The target is the molecular chaperone GrpE from Corynebacterium, possibly a single domain of it.

Target sequence: MRLSDQVRALEEENTRLRAALAAEQDKRRKWQGALNRVEDLIEREKGPHIKDYHAAVERNDYPTGQAAFSSLSALCQALIYIKDARVEARKEASQ

Starting minibinder: MLTPKETAVRTVTNILRREPREAGIDDESIDSFVAEIREAFETEPFEAVLDRMEDLVVEGRHA

Modelled complex:
């Protein structure tokens, strides 16, 4: 195998690797944008349940208040995990 | 008939699938992420959830 053939093969591999890296960076950017919107939408979903909880407690409707609290718990759990997963992914990317 | 909690979980799942799909992310990646969220959802420390909820409930009373 001639040296010129080895150089061309390495250049082709370099081009392929750069394209793969660009694709992964694009996917990461898409995820970051999508997850920003996800977190915003979930935060907005909390408002109605907070209002329902307070209204139910004020009228001593504790079953209704408990249901609203359960919904809030689910939303908060999702937000906690999403934020934690994003922190962990950022740490892994910087290593 | 879904309970309010089950409805909230369904809403979260729909958001988690829709937003990445609209951003152009492939379904396989989305399915994998949603599965991780649901698994972690069952293992998340209960105390961390309670602390966050208490803060948010108190904050909401000021609106």
């Amino acid at each position: 195998m001639r040296l010129s053939d080895q150089v061309r093969a390495l250049e082709e591999e370099n081009t392929r690797l750069r394209a793969a890296l660009a694709a992964e960076q694009d996917k990461r950017r898409k995820w970051q944008g999508a997850l920003n919107r996800v977190e915003d939408l979930i935060e907005r979903e909390k408002g109605p349940h907070i209002k329902d909880y307070h209204a139910a407690v004020e009228r001593n409707d504790y079953p209704t208040g408990q249901a609203a609290f359960s919904s809030l718990s689910a939303l908060c759990q999702a937000l906690i995990y999403i934020k934690d997963a994003r922190v962990e992914a950022r740490k892994e990317a910087s290593q | 008939m879904l309970t309010p909690k089950e409805t909230a979980v369904r809403t979260v799942t729909n958001i988690l699938r829709r937003e990445p799909r609209e951003a152009g992310i492939d379904d396989e990646s989305i399915d994998s992420f949603v599965a991780e969220i649901r698994e972690a959802f069952e293992t998340e420390p209960f105390e961390a959830v309670l602390d966050r909820m208490e803060d948010l409930v108190v904050e909401g009373r000021h609106a």

All the structures and outcomes that follow are computed predictions, not laboratory measurements.

The first variant carried P4V. Near the start of the binder's first helix, P4 rested against target A67 and made a backbone hydrogen bond to S71. The mutation was expected to hurt badly. Valine still touched A67, but the hydrogen bond disappeared, as did the contact between binder A8 and target L75. Proline's rigid ring may help set this end of the helix in place.

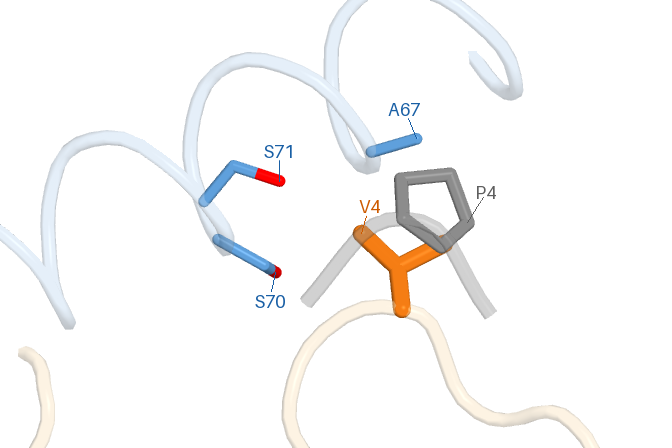
P4V beside target A67, S70 and S71, with the old side chain gray, the new one orange and target residues blue. Dashes in these pictures mark polar contacts in a single prediction; only those that persist from model to model count as bonds in the text.

M53F altered a third-helix methionine that lay against target F69, L72, S73 and C76. It was expected to make little difference, and the starting design remained the current lead. Phenylalanine kept F69 and L72 and reached target Y53 in place of the other two, apparently an even trade.

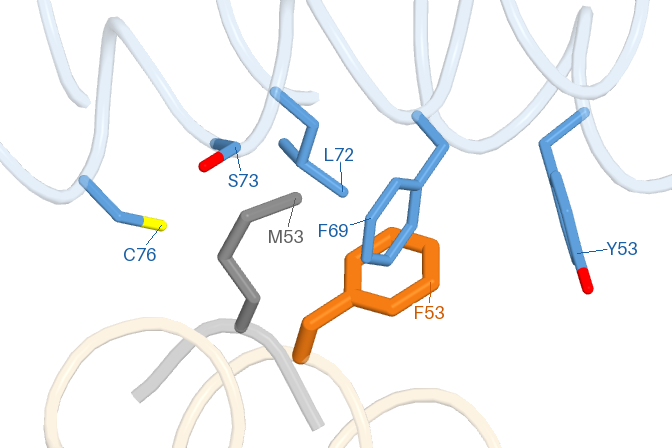
M53F with target Y53, F69, L72, S73 and C76.

I25G+F33Y changed a loop residue that touched target K30 and W31, along with a second-helix residue that met target W31 and L35. Together they were expected to hurt greatly. No reliable bound arrangement emerged. Glycine removes a hydrophobic side chain and loosens the backbone, while tyrosine adds a polar hydroxyl, and this variant alone could not separate those effects.

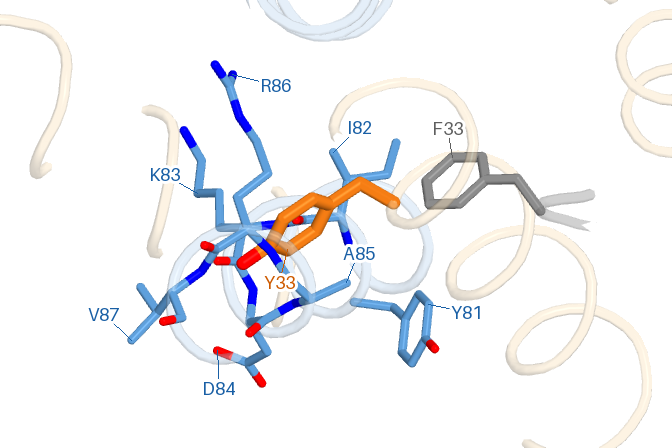
F33Y near target Y81, I82 and A85, with the variant laid onto the earlier design's pose.

K5T+I25F revisited the loop contact with target K30 and W31 and also replaced a first-helix lysine lying on target S70 and A74. The pair was expected to do severe harm. The binder's placement became uncertain. Threonine is a poor helix former and phenylalanine may have crowded the loop, but either explanation is tentative.

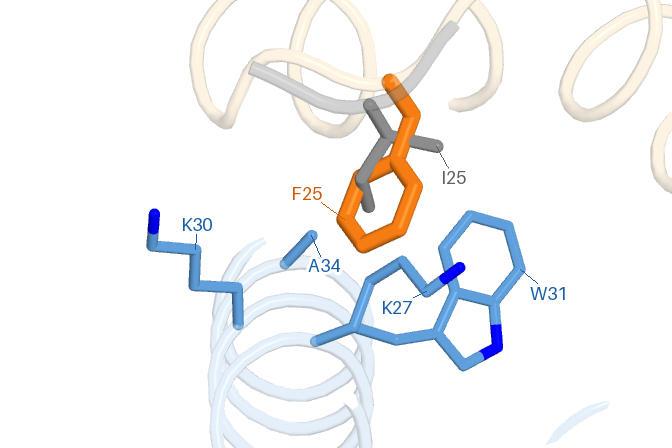
I25F with target K27, K30, W31 and A34.

In I15V+E19M, both original residues sat in the first helix against target V38 and L41, and E19 also formed a salt bridge and a backbone hydrogen bond with target R37. These mutations were expected to hurt a great deal. The complex could not be modelled with confidence. Valine offers less hydrophobic surface and methionine cannot pair with a positive charge, so both may have contributed.

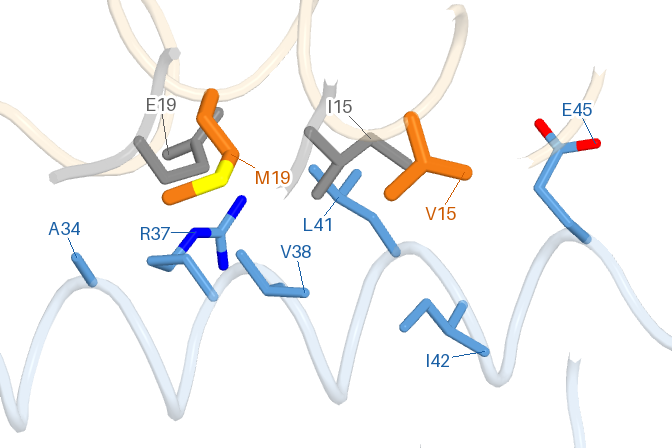
I15V+E19M with target R37, V38 and L41.

Next came F41I+E44D. In the second helix, F41 covered target A74, Q77 and A78, while E44, in the following loop, lay near the like charge of target D84. The combination was expected to help, and it became the current lead. Isoleucine retained those partners and added a backbone hydrogen bond to Q77, whereas D44 only brushed Q77. A better fit at 41, less repulsion from the shorter acid at 44, or both could account for the gain.

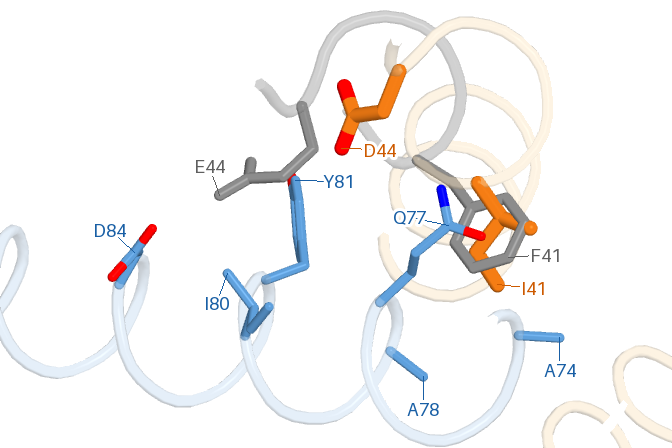
F41I+E44D with target A74, Q77, A78, Y81 and D84.

M53F was then tested on this new background, where methionine still met target F69, L72, S73 and C76. It was expected to have little effect and was not kept. This time the phenylalanine made no persistent contact, suggesting that the interface depended little on this side chain.

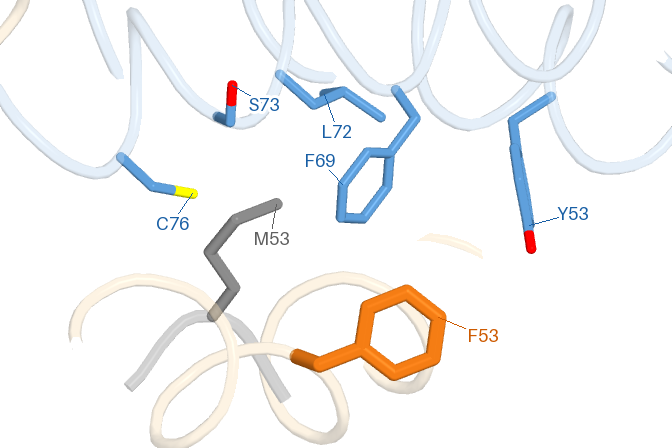
M53F near target F69, L72, S73 and C76.

P4Y+I30V replaced the proline at target A67 and S71 and shortened a second-helix residue that grazed target W31. The variant was expected to hurt. Both positions kept their contacts, including the hydrogen bond to S71, although binder I41 lost hold of target Q77. The local contacts did not explain the decline, but a shape-setting role for proline would fit both mutations at position 4.

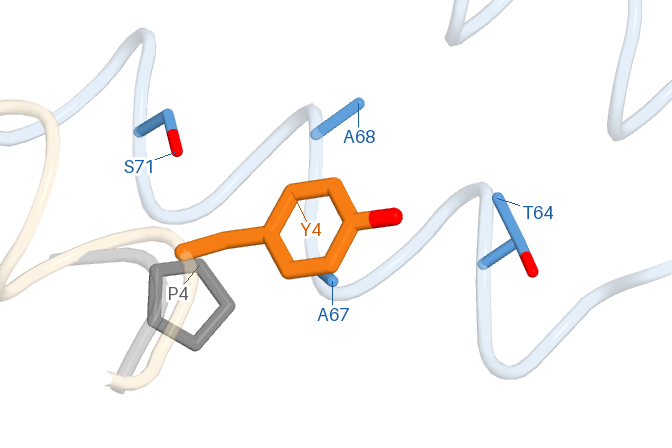
P4Y with target T64, A67, A68 and S71.

V12R+E36S changed a first-helix valine nestled against target I42 and A78, and a second-helix glutamate that touched and hydrogen-bonded to target Y81. It was expected to hurt severely. No dependable binding mode was found. A long, charged arginine probably suited that hydrophobic site poorly, though the change at 36 may also have mattered.

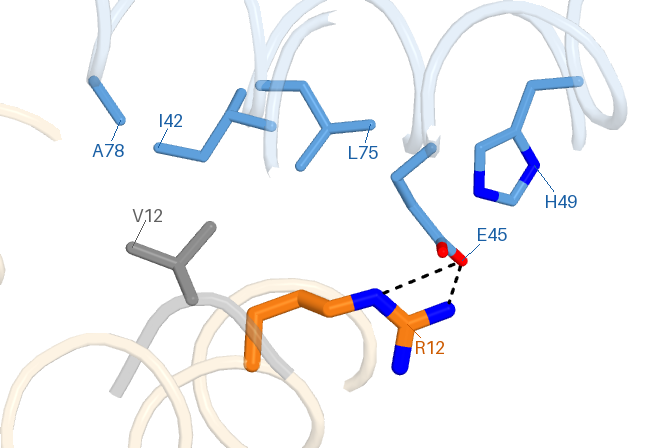
V12R with target I42, E45, L75 and A78.

L50W+R52S lay in the third helix, where L50 touched target F69, and R52 rested on target I80 while forming a salt bridge with D84. The pair was expected to be roughly neutral and was set aside. Tryptophan found no stable partner, and serine only skimmed target C76. Either the old contacts were dispensable or new ones, such as binder V49 against target I80, made up for them.

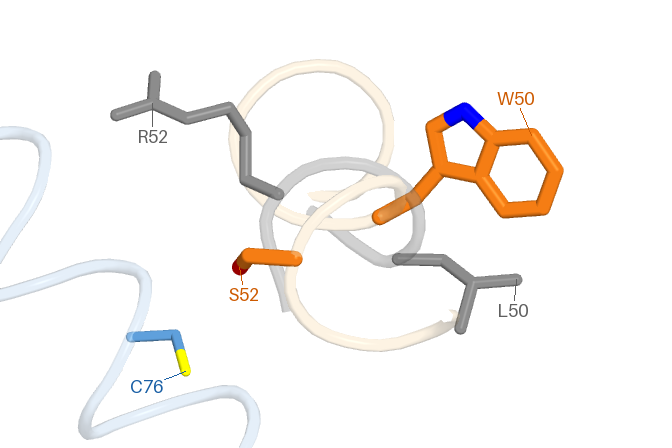
L50W+R52S near target C76, with the old binder laid onto the new pose.

F33Y was next examined alone. In the current lead, F33 contacted target W31, L35, Y81 and I82. The mutation was expected neither to help nor to hurt appreciably, so the lead stood. Tyrosine held on to W31 and L35 only. This tolerance pointed to I25G as the likelier culprit in I25G+F33Y, although the backgrounds differed.

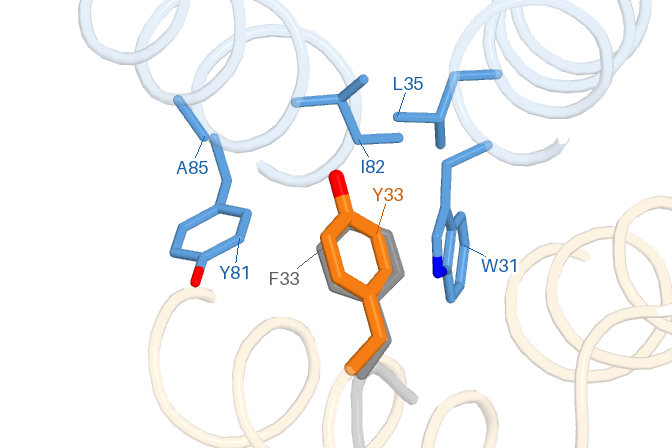
F33Y with target W31, L35, Y81, I82 and A85.

I15S+I41F put serine where isoleucine had met target V38 and L41, and restored phenylalanine over target A74, Q77 and A78. A large loss followed in the prediction: the pair was expected to hurt badly. S15 no longer reached L41, and F41 lacked both the A74 contact and the hydrogen bond to Q77. Both variants that shrank I15 fared poorly, hinting at a need for hydrophobic bulk there, but each carried a second mutation.

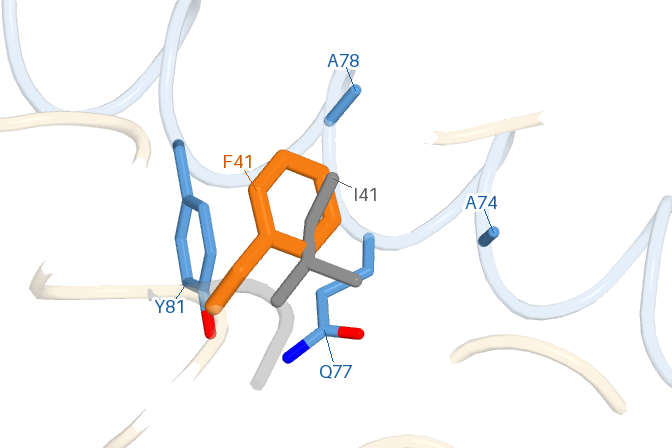
I41F with target A74, Q77, A78 and Y81.

L56A trimmed a third-helix leucine that leaned on target C76. It was expected to change little and was not carried forward. Alanine only lightly touched target K46, I50 and C76, so the leucine's packing was probably of minor value.

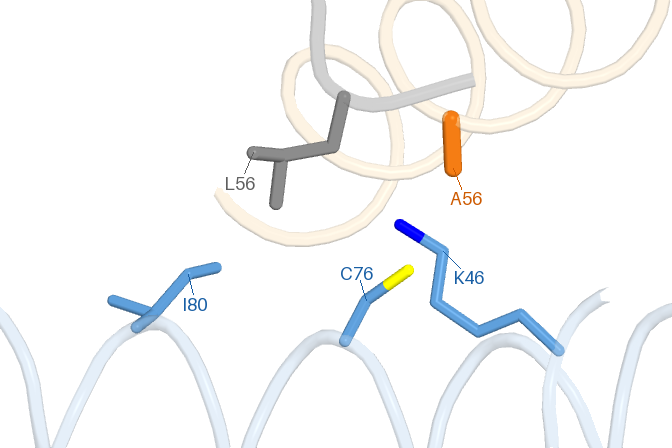
L56A with target K46, C76 and I80.

A8E+I30F enlarged a first-helix alanine tucked against target S71 and L75, as well as the isoleucine at the edge of target W31. This was expected to hurt substantially. The binder no longer had a well-defined position on the target. Glutamate may have forced bulk and charge into a tight space, though a clash from phenylalanine could not be excluded.

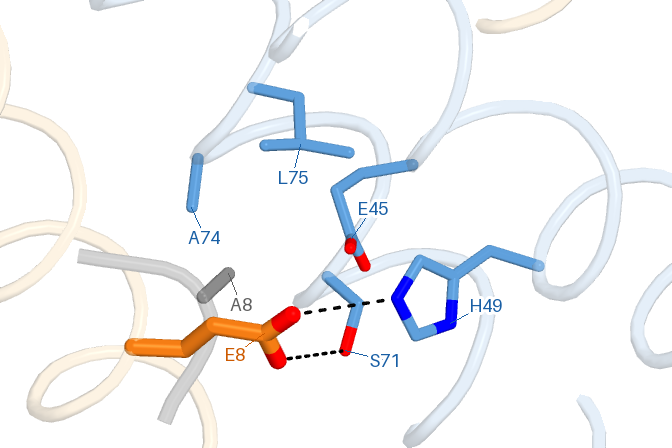
A8E with target E45, S71, A74 and L75.

K5F replaced a lysine that, in the current lead, made only glancing contact with target S70, S71, A74 and Q77. This single mutation was expected to help, and the variant became the current lead. Phenylalanine settled against target S70, S73 and A74, while binder I41 and D44 gained contact with target Y81 and binder E36 lost its hydrogen bond there. Those small residues on the target helix probably left a shallow surface that a flat ring could cover better than a flexible, charged chain.

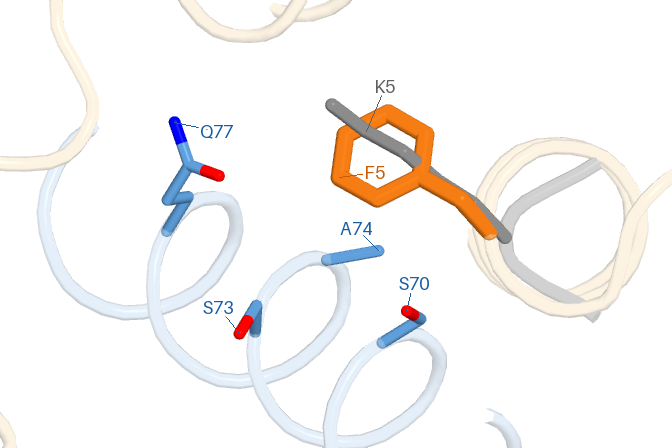
K5F with target S70, S73, A74 and Q77.

I41D introduced a charge where isoleucine now lay against target Q77, A78 and Y81. It was expected to hurt greatly and was discarded. Aspartate made no lasting contact, and the binder shifted, losing the salt bridge and hydrogen bond from its D26 and S29 to target K27. The cost of shielding a charge from water was the likely cause, since both phenylalanine and isoleucine had occupied this site.

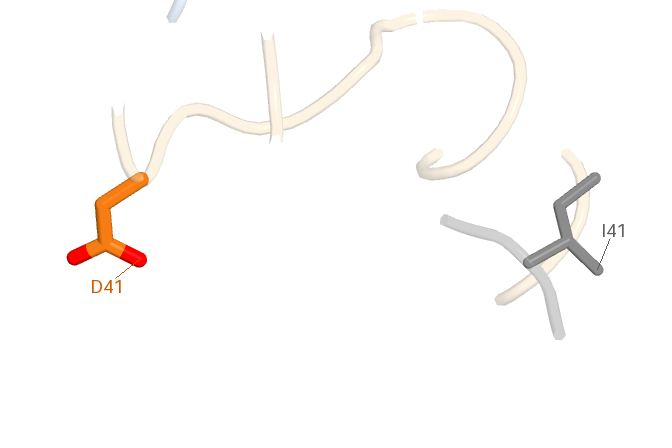
I41D, with the old binder laid onto the new pose and no target residue close enough to be drawn.

The best design overall carried K5F+F41I+E44D. It had a confidently modelled interface and was expected to be a large improvement on the start.

Final sequence: MLTPFETAVRTVTNILRREPREAGIDDESIDSFVAEIREAIETDPFEAVLDRMEDLVVEGRHA

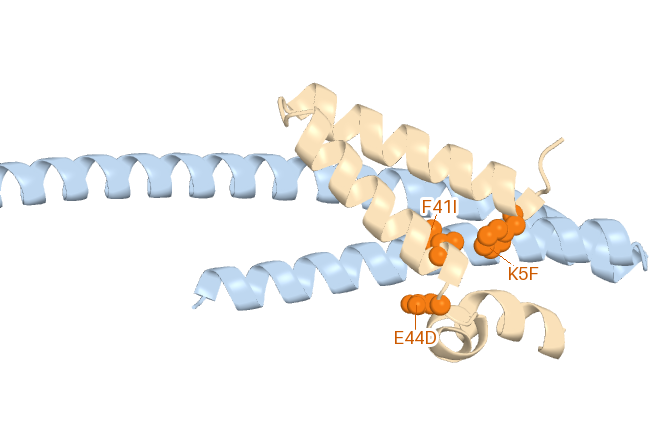
The final complex, with the target pale blue, the binder pale orange and the side chains that differ from the start as orange spheres.

For this target, the predictions favored hydrophobic coverage of its helices by the binder's first two helices and the loop between them. The clearest evidence, from single mutations, supported proline at binder position 4 beside target A67 and S71, an aromatic ring at 5 over target S70, S73 and A74, and a nonpolar side chain at 41 against target Q77, A78 and Y81.

Paired mutations gave less certain support to a small residue at binder position 8, valine at 12, isoleucine at 15 and 25, glutamate at 19 facing target R37, and aspartate at 44. Either phenylalanine or tyrosine served at 33, against target W31 and L35, and third-helix positions 50, 52, 53 and 56 tolerated the mutations tried without gaining from them. The predictions argued most directly against replacing P4 or placing a charge at 41, and more tentatively against charges at 8 and 12, a smaller residue at 15, or a marked change of size at 25.